A nanobody against the ribonuclease VapC

The surface this nanobody covered on the bacterial ribonuclease VapC was mostly helical, with a short loop at one edge and a mix of hydrophobic and charged side chains. No experiments informed this account: structures and binding effects alike were computed.

The target sequence: MIVLDTNVLSETMKPDPDDRAMIWFRAQSRDRLFTTAITKVEMLYGLRTMEHSERKEKKSAVINAILNVDFAGKVLSFDRDAARRYAEIFASRKEAGRPIEEFDAMIAAIAQSKGAILATRNVKDFVNCDIEVVNPWAVS

The starting nanobody: EVQLVESGGGLVQAGGSLGLSCSASGLTFSSYDFGWYRQAPGKQREFVARIEDDGSTAYADTVKGRFTISRDNAKNTVYLQMNSLKPEDTAVYYCSSYLFLAVAYWGQGTLVTVSS

Predicted complex (target, then binder):
Amino acid sequence: MIVLDTNVLSETMKPDPDDRAMIWFRAQSRDRLFTTAITKVEMLYGLRTMEHSERKEKKSAVINAILNVDFAGKVLSFDRDAARRYAEIFASRKEAGRPIEEFDAMIAAIAQSKGAILATRNVKDFVNCDIEVVNPWAVS
Amino acid sequence: EVQLVESGGGLVQAGGSLGLSCSASGLTFSSYDFGWYRQAPGKQREFVARIEDDGSTAYADTVKGRFTISRDNAKNTVYLQMNSLKPEDTAVYYCSSYLFLAVAYWGQGTLVTVSS
Repeated sequence: MIVLDTNVLSETMKPDPDDRAMIWFRAQSRDRLFTTAITKVEMLYGLRTMEHSERKEKKSAVINAILNVDFAGKVLSFDRDAARRYAEIFASRKEAGRPIEEFDAMIAAIAQSKGAILATRNVKDFVNCDIEVVNPWAVS
Repeated sequence: EVQLVESGGGLVQAGGSLGLSCSASGLTFSSYDFGWYRQAPGKQREFVARIEDDGSTAYADTVKGRFTISRDNAKNTVYLQMNSLKPEDTAVYYCSSYLFLAVAYWGQGTLVTVSS
């Protein structure tokens, strides 16, 4: 199980995506790829703030297809187990003097609760979260 | 220059069938995934079907069992066979090509009108 953060999933939707990230992504079995309700929040919020346009209509259609078809049953919730792990991650990072952003802590907690690998560009944002992290841009 | 050109749209009675075609040029057809989206008047553009380079398909729930996507790599053409058409299938149908999950190119669209 590999959990994609928002930046990793968003790269697949760019008109000119980075080749390294795309090579990594194509090498993965699709049934192992998951995302989170937190990423869904970020994508739907981004759509909500766009002005009405054909560009918005096209982007909305693509994001909805990704979330509802490609990731059907694979958008992980922030549940009771994730909430417990969030409390430990957030407190531990604060005690270490390296506070973590709330959405990042929620994503890390979800990944930890599932024993999943987190795919992210920003590996240093997830230090000391007791999760395995991979950077799709760093593989060659 | 990449071009996707849809054809086969028109007026059809409810319960009828219609086949759409999408001719692609300016890309290596066998390396792309292709799909169909549609947009009814006053509605958001929505996913209909996708066919991957290996022939794998995906469908929106609203069209499963009625629509069939296929591809002919020799003709650089994608097809959408639409059966058991309903008035709610009335829309402009857009061919799309994918670079992985993202739509890289859009067609101009072809109008399908389903009358009762």

Residues are numbered sequentially along each chain, not by an antibody scheme. In the starting model, the binder's framework lay along the target helix bearing Glu54, Lys58, Ala61 and Ala65. Of the binder's complementarity-determining regions (CDRs), CDR2 faced the target's Arg30 and Asp70, while CDR3 reached Thr12, Met13, Met22, Phe25, Val62 and Ile66. Each design was made from, and compared with, the best one so far, called the reference. Every replacement was in the binder.

Design 1. The replacement p.Leu101Ser changed a CDR3 leucine that rested against the target's Thr12, Ile66 and Asp70. The predicted takeaway was that binding deteriorated, and the starting design remained the reference. The model could not place this variant reliably, so its contacts were unknown. A small, polar serine probably could not cover the surface that leucine had buried.

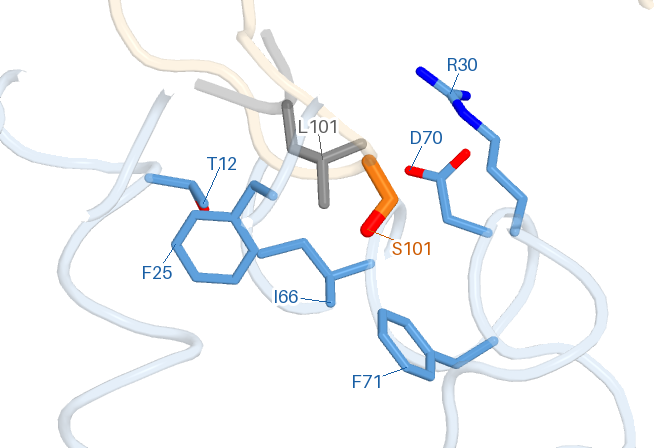
The site of p.Leu101Ser near the target's Thr12, Ile66 and Asp70, with the old side chain in gray, the new one in orange and target residues in blue. In every panel, a dashed line is a polar contact in that particular model; the text follows the consensus of the predictions, so the two can differ.

Design 2. In CDR2, p.Asp54Ser replaced an aspartate with no lasting target contact. According to the structural model, it increased binding, and this design became the reference. Ser54 made no lasting contact either. Elsewhere, the binder's Gln39 gained a hydrogen bond to the target's Glu57 and Leu101 reached the target's Phe71, while Ala102 lost a backbone hydrogen bond to the target's Thr12. These indirect shifts did not clearly explain the gain.

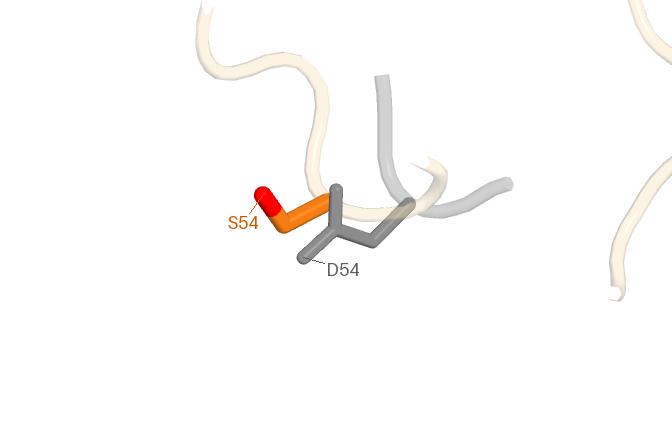
The site of p.Asp54Ser, with no target residue close enough to be drawn.

Design 3. The pair p.Phe100Tyr + p.Val103Phe altered CDR3, where Phe100 lay against the target's Thr12, Phe25, Arg30 and Leu33, and Val103 against Val62. The predicted change in binding was a decrease. Tyr100 kept only Phe25, while Phe103 left Val62 for Lys14 and Pro15 and formed a backbone hydrogen bond with Thr12. The binder's Leu101 lost the target's Ile66, and the Gln39 hydrogen bond disappeared. The added bulk may have displaced the loop, though neither replacement could be blamed individually.

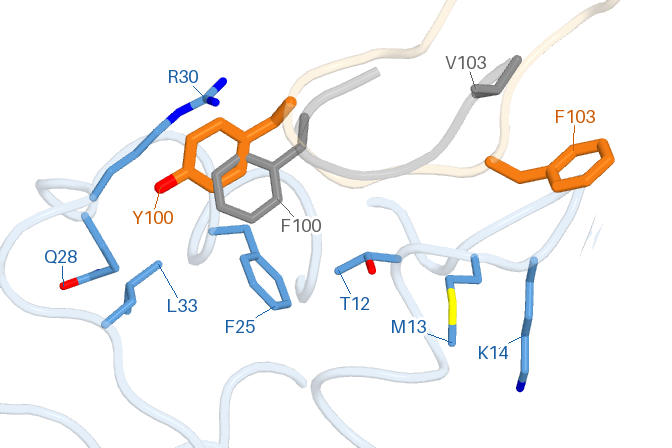
The sites of p.Phe100Tyr + p.Val103Phe, with the target's Thr12, Lys14, Phe25, Arg30 and Leu33.

Design 4. Next, p.Phe100Glu put an acid in place of that same ring beside the target's Thr12, Phe25, Arg30 and Leu33. With it, the binder was predicted to hold the target less firmly. Glu100 lay against the target's Met22 and Arg26, forming a salt bridge with the latter. The binder's Leu101 traded Phe71 for Thr12 and Phe25, and Ala102 regained its backbone bond. An ion pair apparently did not repay the loss of a hydrophobic ring.

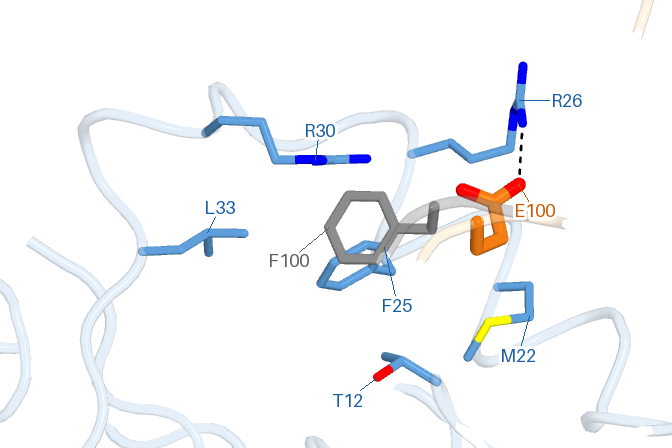
The site of p.Phe100Glu, with the target's Thr12, Met22, Phe25, Arg26, Arg30 and Leu33.

Design 5. The replacement p.Leu101Ala shortened the leucine that now touched the target's Ile66, Asp70 and Phe71. The computed verdict was that binding deteriorated sharply, and no dependable bound arrangement emerged. Alanine is nonpolar, so serine's hydroxyl was unlikely to be the whole problem earlier. This site seemed to need leucine's size as well.

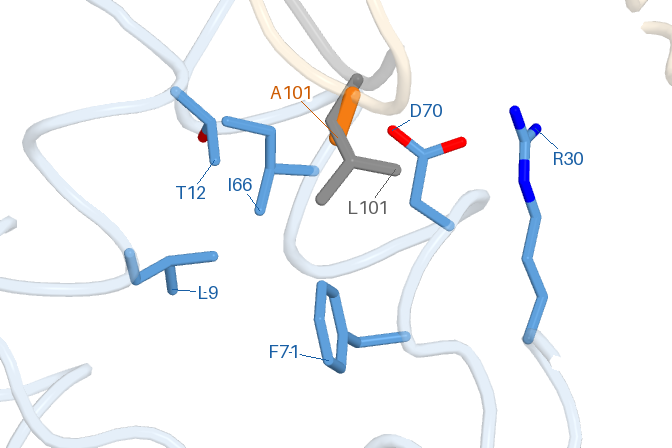
The site of p.Leu101Ala, with the target's Leu9, Thr12, Ile66, Asp70 and Phe71.

Design 6. With p.Ala102Tyr, a large ring replaced a CDR3 alanine that touched the target's Met13. The structural model left binding essentially unaffected, and the reference stayed. Tyr102 kept Met13, reached the target's Lys14 and Pro15, and made a backbone hydrogen bond with Thr12, while the binder's Leu101 lost Phe71. There seemed to be room for a ring by the target's loop, but no net benefit.

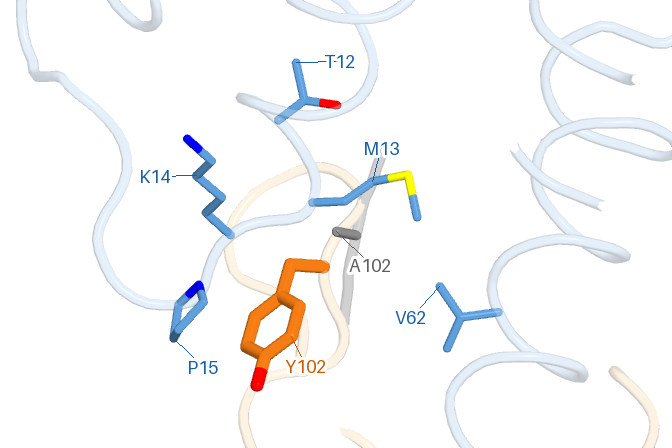
The site of p.Ala102Tyr, with the target's Thr12, Met13, Lys14 and Pro15.

Design 7. The replacement p.Arg50His changed a CDR2 arginine that formed a salt bridge with the target's Asp70 and sat near the like-charged Arg30. The modelled change in binding was a large decrease, with no trustworthy placement of the binder. Histidine is shorter and mostly neutral, so it probably could not maintain the salt bridge, which seemed to outweigh any repulsion from Arg30.

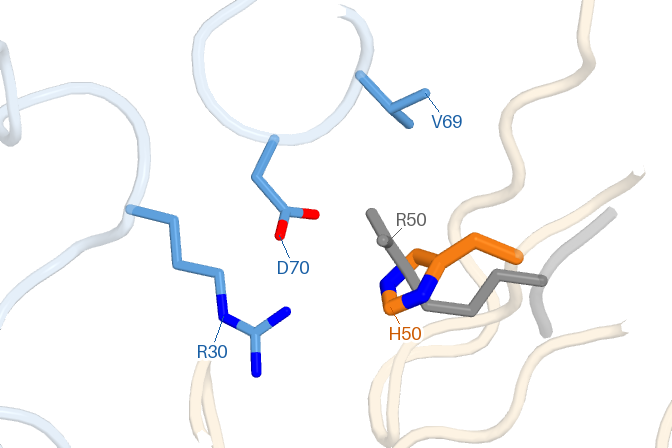
The site of p.Arg50His, with the target's Arg30, Val69 and Asp70.

Design 8. In CDR3, p.Ala104Leu enlarged an alanine that had no persistent contact. The binder was predicted to hold the target about as firmly as before, so the replacement was not adopted here. Leu104 did reach the target's Pro15, but this contact at the rim may have buried too little to matter.

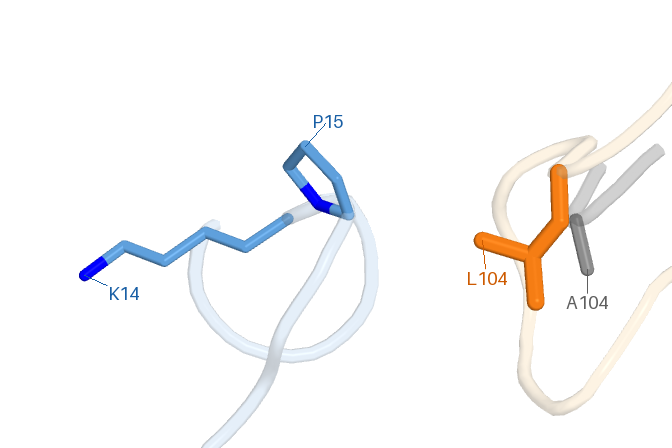
The site of p.Ala104Leu, with the target's Lys14 and Pro15.

Design 9. The replacement p.Tyr98Arg swapped out a CDR3 tyrosine that did not consistently touch the target. The upshot in the model was that binding improved greatly, and this design became the reference. Arg98 joined the binder's Arg50 in forming a salt bridge with the target's Asp70, despite lying near the target's Arg30. The binder's Arg45 gained a hydrogen bond involving backbone with Glu57 but left Lys58, Leu101 took over Thr12 from Phe100, and Glu52 came close to the like-charged Asp70. Turning an idle position into another positive partner for Asp70 was the likeliest source of the gain.

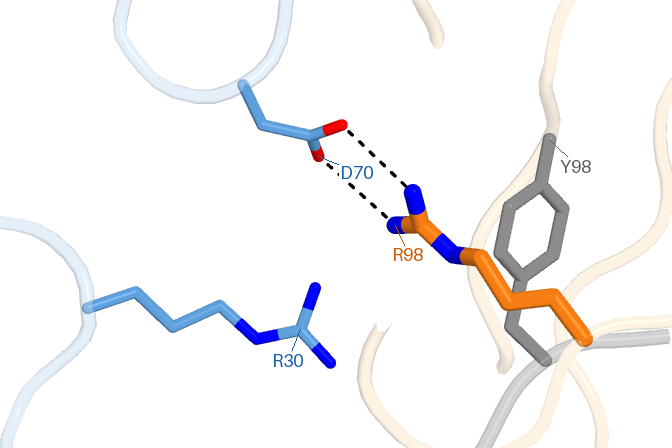
The site of p.Tyr98Arg, with the target's Arg30 and Asp70.

Design 10. The pair p.Arg50Tyr + p.Phe100Tyr changed the arginine bridging to the target's Asp70 and the ring that now rested on Met22 and Arg26. According to the structural model, it decreased binding. Tyr50 lay against Asp70 and hydrogen-bonded to it, while Tyr100 kept its predecessor's partners and added the target's Pro17. A neutral hydrogen bond may have been a poor substitute for the salt bridge, although the two effects could not be separated.

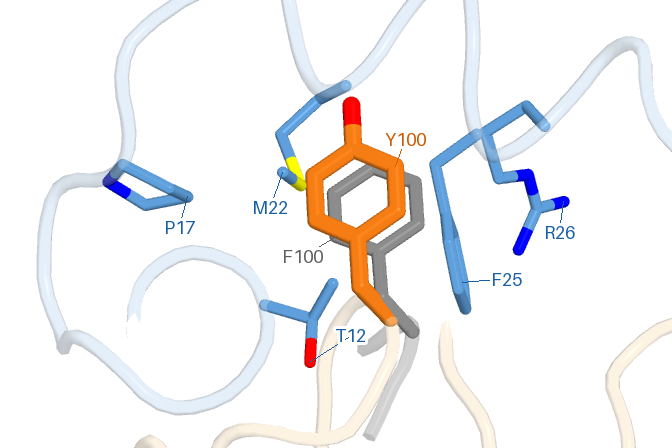
The p.Phe100Tyr site, with the target's Pro17, Met22 and Arg26.

Design 11. In p.Ala102Tyr + p.Val103Phe, the alanine had touched the target's Met13 and bonded to Thr12 through its backbone, and the valine had touched Val62. The computed effect on binding was a decrease. Tyr102 kept the Thr12 bond but left Met13 for Lys14 and Pro15, hydrogen-bonding to the latter's backbone, and Phe103 contacted Val62 and Ile66. Farther off, the binder's Arg45 lost its bond to Glu57, Phe47 left Ala65, and Glu52 lost its salt bridge with Arg30. Adjacent rings may have nudged the whole binder out of position. Tyr102 alone had been tolerated on an earlier reference, which cast suspicion on Phe103 or the combination.

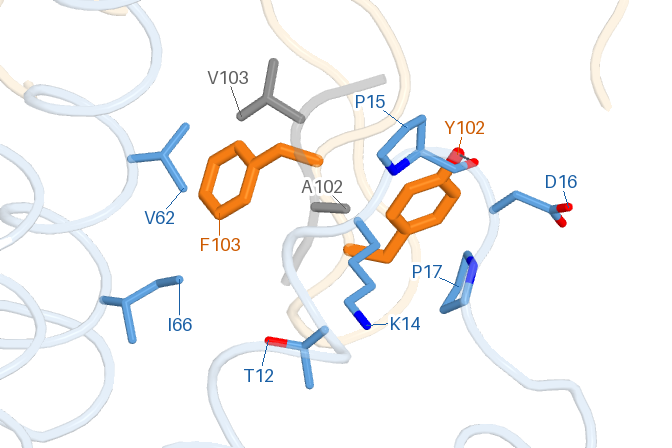
The sites of p.Ala102Tyr + p.Val103Phe, with the target's Thr12, Lys14, Pro15, Val62 and Ile66.

Design 12. The pair p.Arg98Asp + p.Phe100Asp replaced the CDR3 arginine that paired with the target's Asp70 near Arg30, and the ring on Met22 and Arg26. With these, the binder was expected to hold the target far less firmly, and the model found no convincing way to seat it. Asp98 would plausibly repel Asp70, and Asp100 would give up hydrophobic contact, but their shares of the loss were unknown.

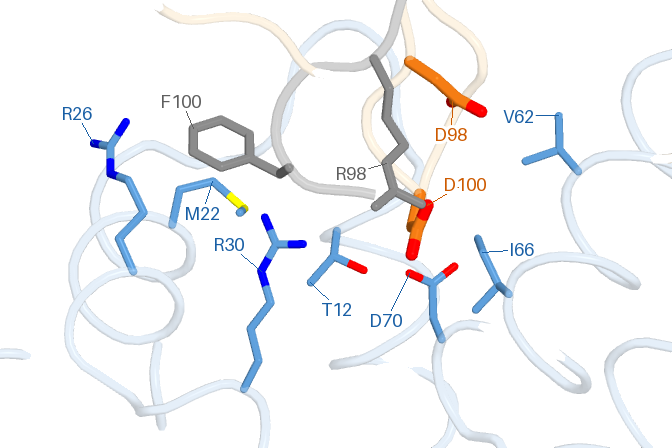
The variant p.Arg98Asp + p.Phe100Asp laid onto the reference's pose, with the target's Met22, Arg26, Arg30 and Asp70.

Design 13. The pair p.Arg50Gly + p.Ala102Val altered the CDR2 partner of the target's Asp70 and the alanine beside Thr12 and Met13. The predicted takeaway was a steep deterioration in binding. Gly50 made no lasting contact, and Val102 lost the backbone bond and Met13, lying instead against the target's Thr12, Pro17 and Met22. A new salt bridge from the binder's Asp53 to the target's Arg30, and fewer close like charges, did not compensate. The result fitted a need for Arg50, though valine may have contributed.

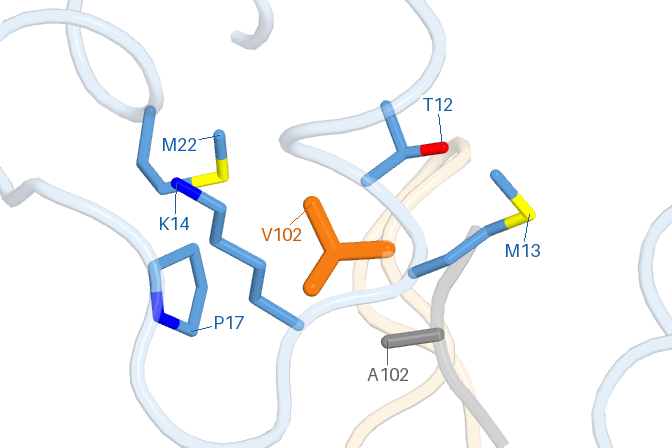
The p.Ala102Val site, with the target's Thr12, Met13, Pro17 and Met22.

Design 14. The replacement p.Leu101Lys put a positive charge where leucine nestled among the target's Thr12, Phe25, Ile66 and Asp70. According to the structural model, it decreased binding greatly, leaving no reliable picture of the complex. Although Asp70 was nearby, lysine probably had to bury its charge among nonpolar groups. Together with serine and alanine, it suggested that this site required both bulk and hydrophobicity.

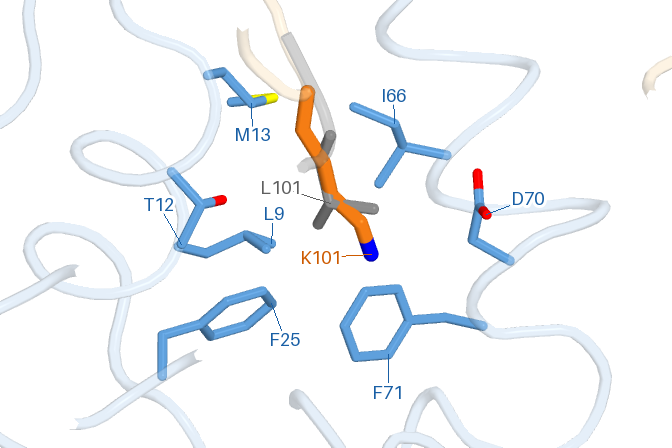
The variant p.Leu101Lys laid onto the reference's pose, with the target's Thr12, Phe25, Ile66, Asp70 and Phe71.

Design 15. On its own, p.Arg98Ala trimmed the arginine that bridged to the target's Asp70 close to Arg30. The predicted change in binding was a decrease. Ala98 had no persistent contact, the binder's Leu101 lost Thr12, Arg45 returned to Lys58, and Arg50 again sat near the target's Arg30. Since both tyrosine and alanine fared worse than arginine, the benefit likely came from the salt bridge and not merely from removing the ring.

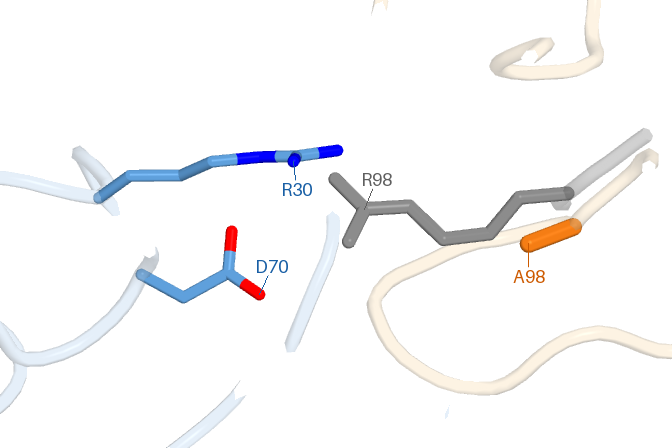
The site of p.Arg98Ala, with the target's Arg30 and Asp70.

Design 16. The pair p.Asp33Ser + p.Ala104Leu changed a CDR1 aspartate that formed a salt bridge with the target's Arg30, and the CDR3 alanine with no regular contact. With these, the binder was predicted to hold the target more firmly, and this design became the reference. Ser33 had no lasting contact, while Leu104 again met the target's Pro15. Leu104 alone had made little difference on an earlier reference, which hinted at a role for Ser33 without isolating it. The contacts did not explain why giving up a salt bridge would help.

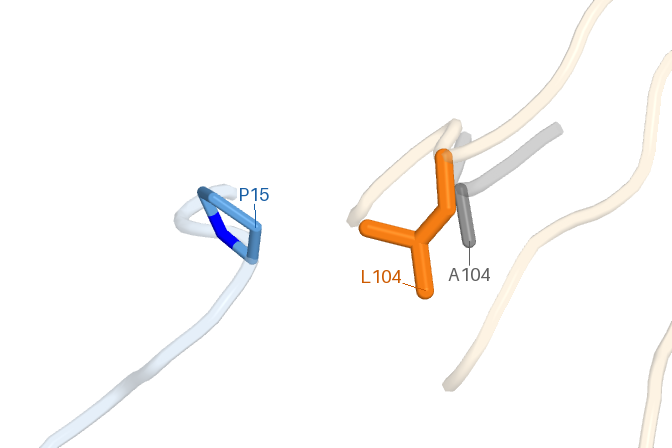
The p.Ala104Leu site, with the target's Pro15.

Design 17. The pair p.Ala58Tyr + p.Leu104Phe enlarged a CDR2 alanine that only grazed the target's Val69, and the leucine on Pro15. The computed verdict was that binding deteriorated severely. Tyr58 settled against Val69, but Phe104 lost Pro15 and found no other steady partner. Either ring may have fitted poorly, though these modest contact changes did not account for so large a drop.

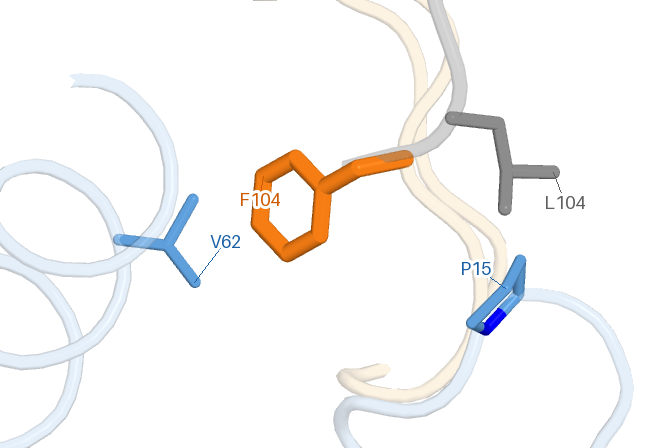
The p.Leu104Phe site, with the target's Pro15 and Val62.

The best overall was design 16, which carried p.Asp33Ser + p.Asp54Ser + p.Tyr98Arg + p.Ala104Leu. It was predicted to bind far better than the starting nanobody, and its interface was modelled with confidence.

Its sequence: EVQLVESGGGLVQAGGSLGLSCSASGLTFSSYSFGWYRQAPGKQREFVARIEDSGSTAYADTVKGRFTISRDNAKNTVYLQMNSLKPEDTAVYYCSSRLFLAVLYWGQGTLVTVSS

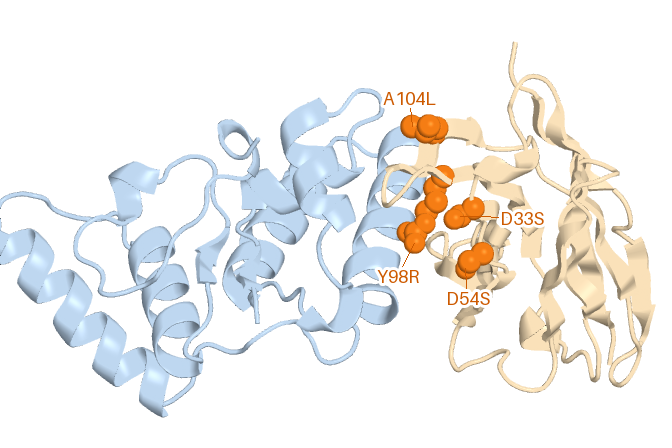
The whole final complex, with the target in pale blue, the binder in pale orange and side chains that differ from the start as orange spheres.

For this surface of VapC, the predictions favored long, positive side chains at binder positions 50 and 98, both paired with the target's Asp70, and leucine at 101 against Thr12 and Ile66. Around that core they favored phenylalanine at 100 on the target's Met22 and Arg26, and the compact Ala102 and Val103 on Met13 and Val62. Leucine at 104 suited Pro15 but showed no benefit alone. Serine was preferred to aspartate at 54, and possibly at 33, for reasons the contacts left open. The binder's framework residues Tyr37, Gln39, Arg45, Phe47 and Trp106 lined the target's helix from Glu54 to Val69, but were never varied.

The predictions argued against shrinking or charging position 101, giving up either arginine, putting an acid at 100, or introducing aromatic side chains in pairs. Extra contacts at the rim were not enough in themselves: the models favored designs that kept Leu101 seated and the target's Asp70 well partnered.